Engineer: The target is an ArnR1-like winged helix-turn-helix domain protein from Archaeoglobus, possibly just one domain of it: MAEMRRSKIEIMAEILQTCSGNGVNITKIVYRVNLNSKVAQDYINCLLKEGFIEPVTDGKRTKYRTTEKGREFIQKFSEIEEDLQALKNAVENSIF

The starting binder is a nanobody, numbered sequentially along its chain: QVQLVESGGGLVRTGGSLRLSCAASGSISYNSVFKWYRQAPGLQREWIATILTGGVTVYASSVEGRFTGSRENEETVYLYLNNLEPEDTAVYYCEVELLMEEEDYWGQGTQVTVSS

The two are predicted to dock like this:
């Protein structure tokens, strides 16, 4: 049976994707990324501190929105994953 | 049930400094956000700062650079008021938002008075 565990970086990328656009609250992050609330908050705190997401504070409930830095990370991460998949396929198809 | 108590207000001269505290009691969850507001007589309540669970703080433009928010722990935050002017005279309120419960609680406020 394959293990279904995501890396921490994959989880961060999922949070950044979830927070793209006009912002989402923590409940949506918990649901969409499939985390418990304490773990979700730990990732959110890290992403806030490093500037990958920002709070949306329009006087209502607290929401989080992916910044330009976060969007650039998502793009680069996706490009690296594509390259890794291509290398993986090349290795699997080789006579080595 | 959460109760909030603000403290640290008082009378101070122009240019002076104060530290306000907001302490929560009761069942505070890990996922809580604190906000500071103020209300001068005859004016609408003004948002001034939001302090997130990780300590990242955002400020209203009216106080940025003069006021600093910080978070001691999940239950206690501070607001440092520096270079105070008479127009900063107001009752200062603390609010806590419990993110997962979607509930908020308010303190009673603490008076800050800045004299010439």
């Amino acid at each position: 049976m394959a293990e279904m565990r995501r890396s921490k970086i994959e989880i961060m990328a999922e949070i950044l994707q979830t927070c793209s656009g006009n912002g989402v609250n923590i409940t949506k992050i918990v649901y969409r990324v499939n985390l418990n609330s304490k773990v979700a908050q730990d990732y959110i705190n890290c992403l806030l501190k490093e500037g990958f997401i920002e709070p949306v504070t329009d006087g209502k409930r607290t929401k989080y929105r992916t910044t330009e830095k976060g969007r650039e990370f998502i793009q680069k991460f996706s490009e690296i994953e594509e390259d890794l998949q291509a290398l993986k396929n090349a290795v699997e198809n080789s006579i080595f | 049930q959460v109760q909030l108590v603000e403290s640290g207000g008082g009378l101070v001269r122009t240019g002076g400094s104060l530290r306000l505290s907001c302490a929560a009691s009761g069942s505070i969850s890990y996922n809580s956000v604190f906000k500071w507001y103020r209300q001068a007589p005859g004016l609408q309540r003004e948002w001034i700062a939001t302090i997130l669970t990780g300590g990242v703080t955002v400020y209203a433009s009216s106080v940025e650079g003069r006021f600093t928010g910080s978070r001691e722990n999940e239950e206690t935050v501070y607001l440092y008021l520096n270079n105070l002017e008479p127009e900063d005279t107001a009752v200062y309120y603390c609010e806590v938002e419990l993110l997962m419960e979607e509930e908020d609680y308010w303190g009673q406020g603490t008076q800050v008075t800045v004299s010439s």

Where does it sit?

Analyst: Across the target's helices, including Ile26, Ser37, Gln41, Asn45 and Leu48, and a loop and strand carrying Lys60, Arg61, Thr62 and Tyr64. Every structure and binding effect here is computed, not measured.

Engineer: Is T53H/E97N expected to enhance or reduce affinity?

Analyst: Expected to reduce it greatly. In the starting binder, CDR2's Thr53 hydrogen-bonds to target Gln41 and Asn45, while CDR3's Glu97 salt-bridges to target Arg61 and hydrogen-bonds to Thr62. The variant has no reliable placement; added bulk or lost charge could be responsible.

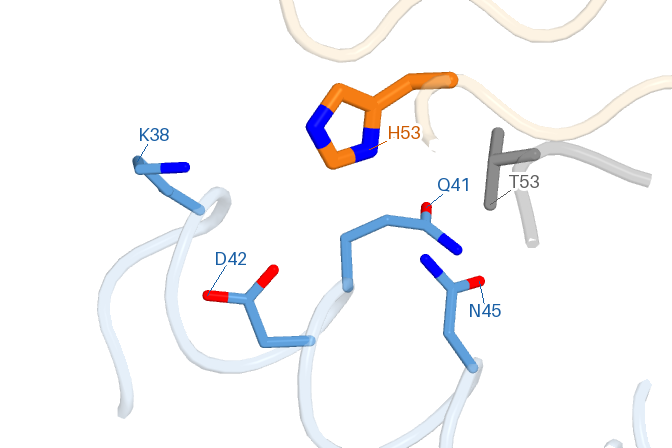
T53H near target Gln41 and Asn45, with the old side chain gray, the new orange and target residues blue. The close-ups each come from a single predicted structure, whose polar contacts are dashed; some don't hold up in repeat predictions, and the text doesn't count them.

Engineer: Does E97D/D104K weaken binding?

Analyst: Yes, severely, in the prediction. Both CDR3 acids pair with target Arg61. One is shortened and the other turned positive, plausibly undoing that pairing, and no dependable complex emerges.

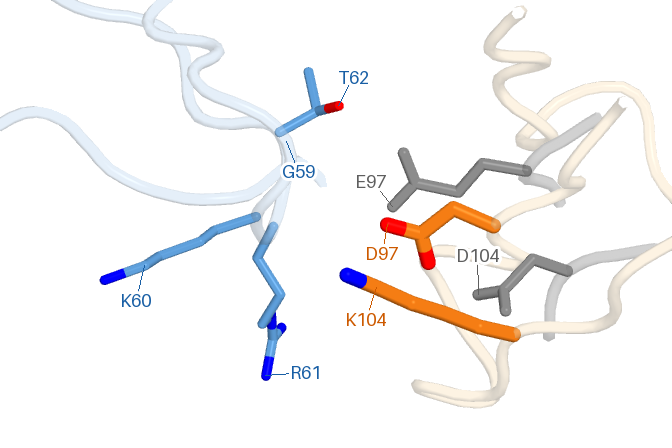
E97D/D104K beside target Lys60, Arg61 and Thr62.

Engineer: Can you tell me whether E97R alone damages the interface?

Analyst: Yes, predicted binding suffers badly, and the docking becomes uncertain. Arginine probably repels target Arg61 where glutamate attracted it. The starting design remains the baseline.

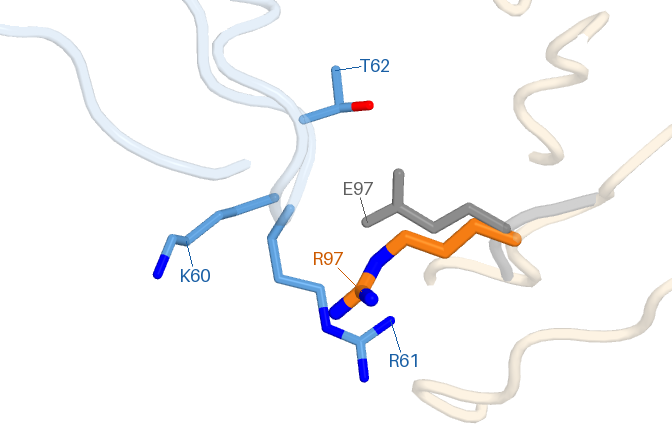
E97R laid onto the earlier pose, near target Arg61 and Thr62.

Engineer: Tighter or looser after L52Q/D104Y?

Analyst: Tighter, as modelled, so this becomes the baseline. CDR2's Leu52 lay against target Leu48 and Pro55; glutamine keeps Leu48 and reaches Tyr64 with a hydrogen bond. Tyr104 trades the Arg61 salt bridge for contact with target Lys60. Binder Thr53 loses both hydrogen bonds, yet the pair comes out ahead, with neither swap separately credited.

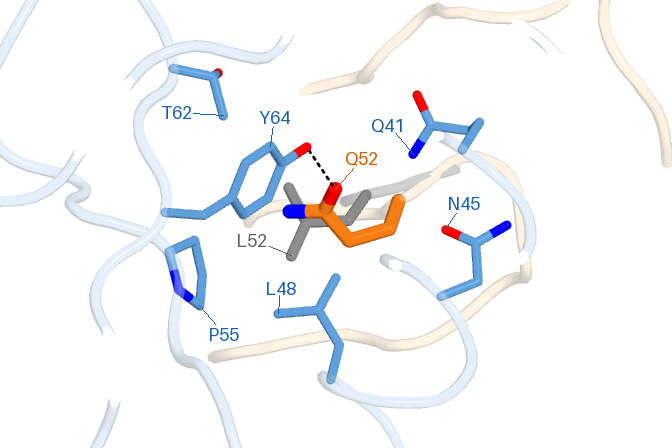
L52Q among target Leu48, Pro55 and Tyr64.

Engineer: Would T53S make a stronger or weaker binder?

Analyst: Stronger, by prediction, and it joins the baseline. Serine keeps threonine's contact with target Gln41 and restores the hydrogen bond to Asn45, which binder Tyr30 and the Gly54 backbone now bond to as well. Dropping a methyl may let the loop settle against the helix.

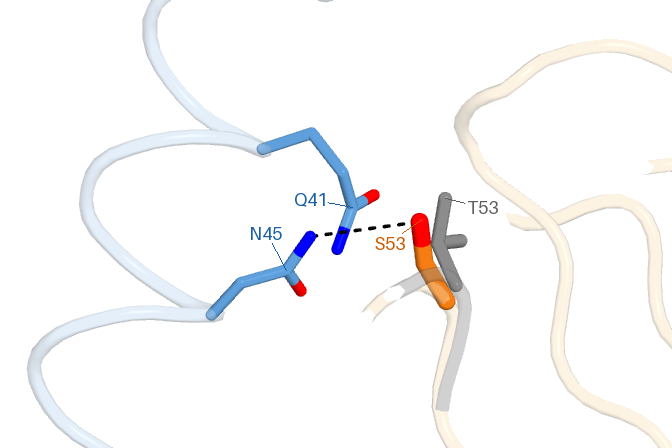
T53S beside target Gln41 and Asn45.

Engineer: Should S32T/S53N raise or lower affinity?

Analyst: Neither is expected, so the baseline stays. CDR1's Ser32 only grazes target Gln41, and threonine finds no lasting partner. Asn53 keeps the Asn45 hydrogen bond and adds packing there, perhaps offset by binder Tyr30 losing its own bond to Asn45.

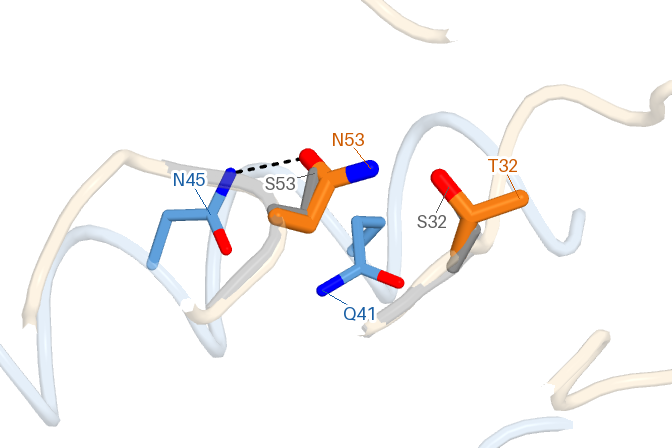
S32T/S53N near target Gln41 and Asn45.

Engineer: Does Q52F weaken the baseline?

Analyst: Yes, it is predicted to. Phenylalanine lies against target Leu48, Pro55 and Tyr64, but cannot make glutamine's hydrogen bond to Tyr64. Binder contacts with Gln41 and Asn45 also thin out, so extra hydrophobic surface seems a poor trade.

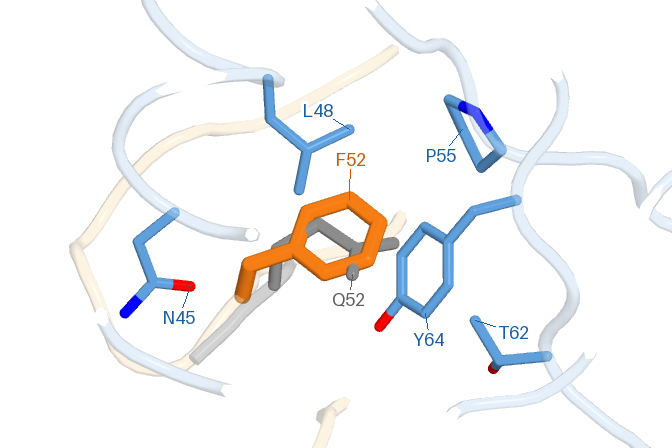
Q52F among target Leu48, Pro55 and Tyr64.

Engineer: Does N31S/G54H harm the interface?

Analyst: Yes, modelled binding suffers heavily. CDR1's Asn31 touches target Ile26 and hydrogen-bonds to Ser37 and Gln41; the shorter serine retains only Gln41. His54 rests on target Asn45 and Leu48 but loses glycine's backbone bond to Asn45. Either loss could matter.

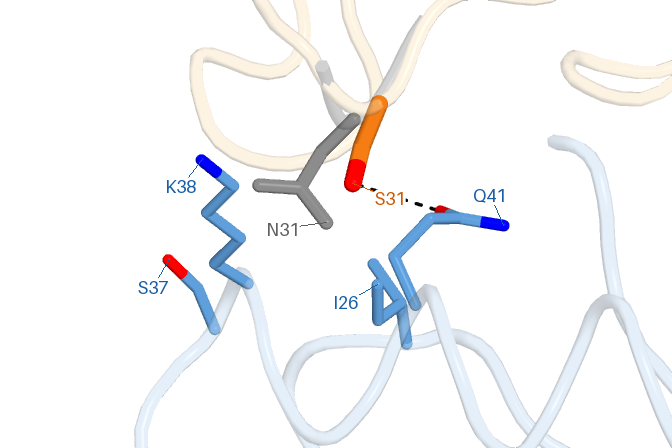
N31S near target Ile26, Ser37 and Gln41.

Engineer: Is the hold tighter or looser with L99F?

Analyst: Much looser, computationally. CDR3's Leu99 nestles against target Ile26 and Thr62, whereas the phenylalanine variant cannot be placed with confidence. The ring is hydrophobic too, so shape is the likely problem.

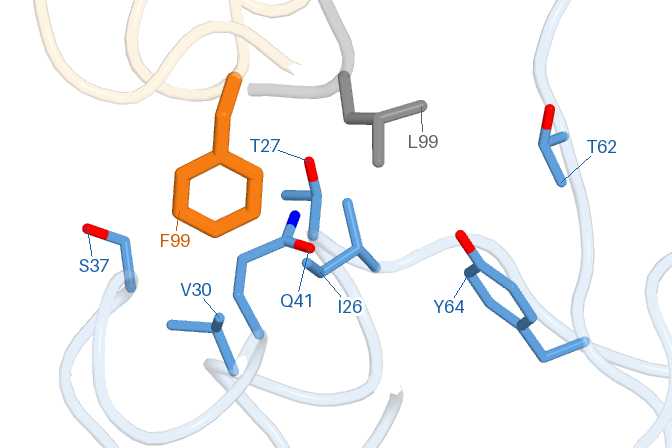
L99F beside target Ile26 and Thr62.

Engineer: With K35S/M100Q, would you call the binder stronger or weaker?

Analyst: Far weaker, in the prediction, with no settled binding mode. CDR1's Lys35 only skims the target around Lys60, while CDR3's Met100 covers target Ile26, Thr27, Val30 and Ser37. Polar glutamine may suit that partly greasy patch poorly, though the swaps aren't separated.

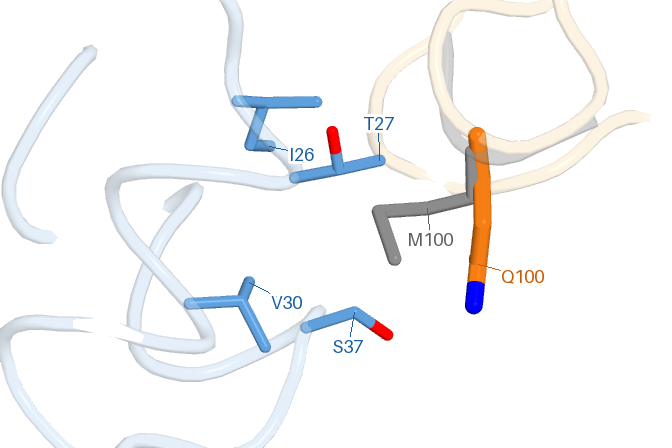
M100Q laid onto the earlier pose, near target Ile26, Thr27, Val30 and Ser37.

Engineer: Is Y30K/L99I likely to enhance or reduce affinity?

Analyst: A large reduction is expected, and the complex is left unresolved. CDR1's Tyr30 lies along target Lys38 and Gln41 and hydrogen-bonds to Asp42 and Asn45. Lysine removes that ring, while isoleucine branches closer to the backbone than Leu99, possibly spoiling the fit at target Ile26.

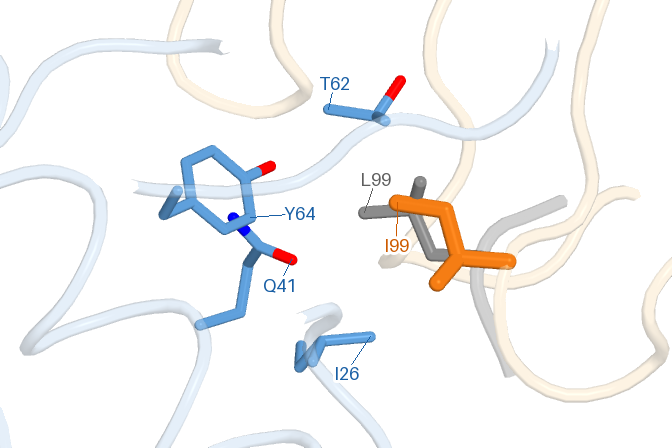
L99I beside target Ile26 and Thr62.

Engineer: Is binding weakened by S32L/Y104H?

Analyst: Yes, as computed. Leu32 makes no steady contact. In the baseline, Tyr104 hydrogen-bonds to the backbones of target Lys60 and Arg61; the smaller histidine keeps only Lys60. Binder Tyr30 also loses its bonds to Asp42 and Asn45, and either swap might contribute.

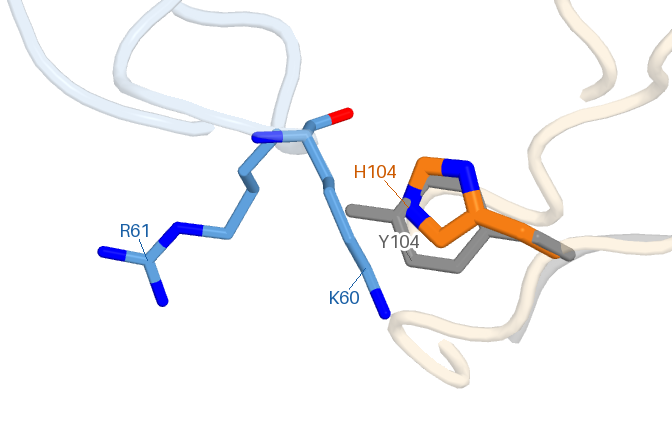
Y104H beside target Lys60 and Arg61.

Engineer: Would N31Q/L99V damage the interface?

Analyst: Yes, predicted binding falls sharply, without a trustworthy pose. Glutamine may overshoot Asn31's bonds to target Ser37 and Gln41, and valine may fall short of Leu99's contacts with Ile26 and Thr62.

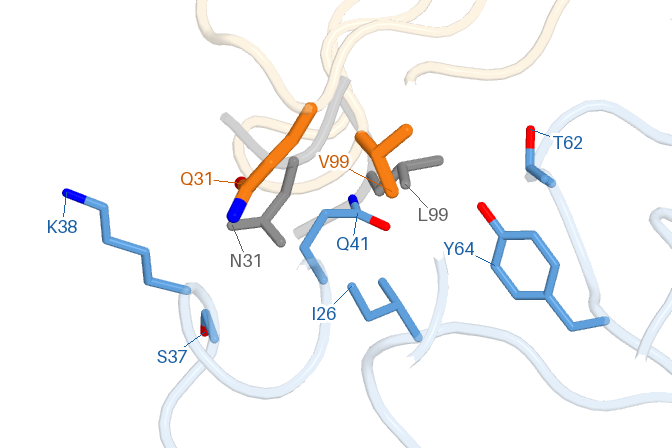
N31Q/L99V near target Ile26, Ser37, Gln41 and Thr62.

Engineer: Tighter or looser after G54T?

Analyst: Much looser, as modelled. Threonine touches target Asn45 but gives up glycine's backbone hydrogen bond, as histidine did. Binder Tyr30 loses its Asn45 bond too, and Asn31 loosens from Ser37. The loop probably needs glycine's small size or backbone freedom.

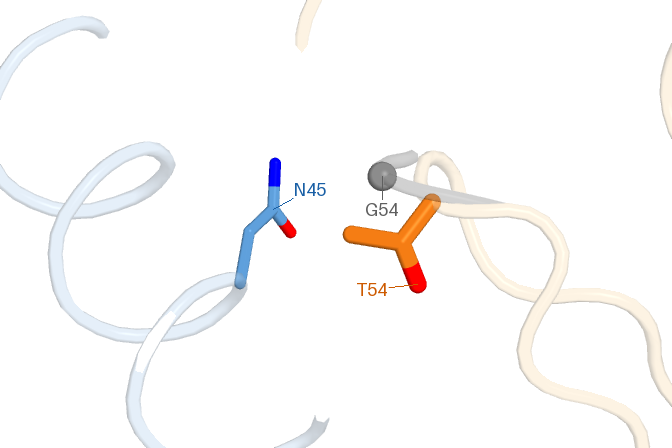
G54T beside target Asn45.

Engineer: Would E102R leave a stronger or weaker binder?

Analyst: A far weaker one is predicted. CDR3's Glu102 salt-bridges to target Arg61 in the baseline, while arginine finds no stable partner. Like charges repelling is the natural inference.

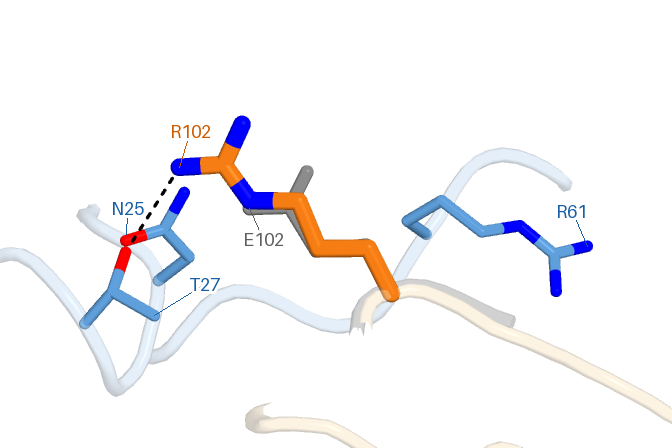
E102R near target Asn25, Thr27 and Arg61.

Engineer: Is V33Y expected to help or hurt affinity?

Analyst: Expected to hurt it greatly. CDR1's Val33 just brushes target Thr62 and Tyr64; tyrosine presses against both and hydrogen-bonds to Tyr64. But binder Gln52 loses Leu48 and Tyr64, and Ser53 its Asn45 bond, suggesting the ring crowds out CDR2.

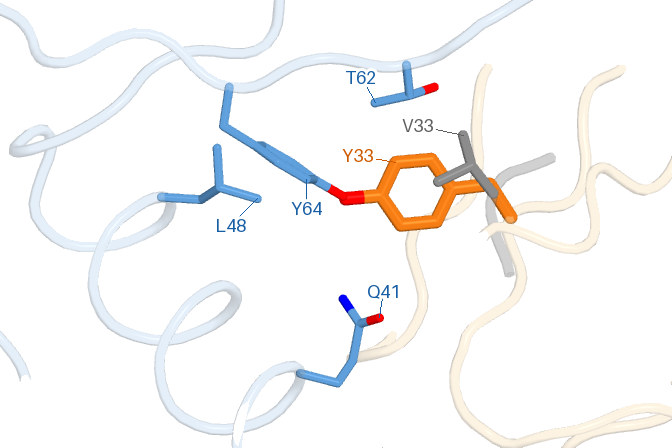
V33Y near target Leu48, Thr62 and Tyr64.

Engineer: Does E102G/Y104S weaken binding?

Analyst: Yes, drastically, by prediction, leaving no credible docking. The swaps remove the acid paired with target Arg61 and the ring against Lys60, probably loosening CDR3's grip on that stretch.

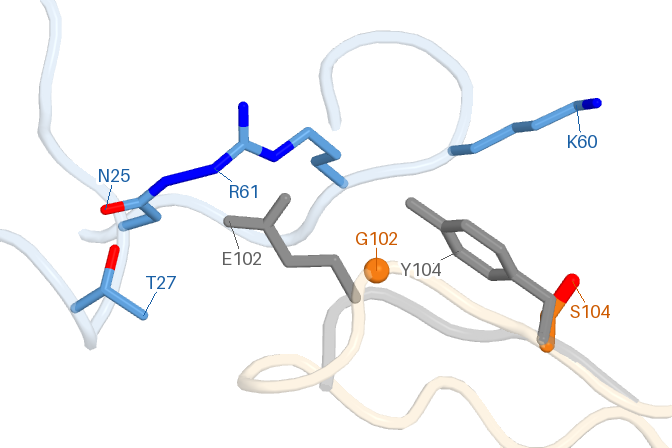
E102G/Y104S laid onto the earlier pose, near target Lys60 and Arg61.

Engineer: Which design comes out best?

Analyst: The baseline carrying L52Q/T53S/D104Y. It is predicted to bind far better than the start, with a confidently modelled interface: QVQLVESGGGLVRTGGSLRLSCAASGSISYNSVFKWYRQAPGLQREWIATIQSGGVTVYASSVEGRFTGSRENEETVYLYLNNLEPEDTAVYYCEVELLMEEEYYWGQGTQVTVSS

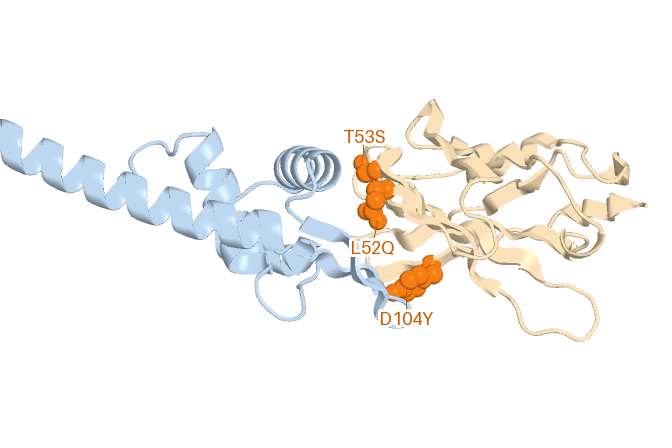
The whole final complex, target pale blue and binder pale orange, with side chains that differ from the start as orange spheres.

Engineer: So what does this target want?

Analyst: Along the target's Ser37 to Asn45 helix, the predictions favor a close polar fit: binder Tyr30 and Asn31, serine or asparagine at 53, and glycine at 54. Gln52, which touches target Leu48 and bonds to Tyr64, is preferred over phenylalanine.

Around target Ile26, they favor the binder's unbranched Met100 and aliphatic Leu99, although only phenylalanine at 99 is tested alone. At target Lys60 to Thr62, they favor glutamates at binder positions 97 and 102, with tyrosine at 104.

They disfavor positive charge facing Arg61, threonine or histidine at 54, and aromatic rings at 33, 52 or 99. A bigger side chain can gain contacts of its own while costing its neighbours their hydrogen bonds.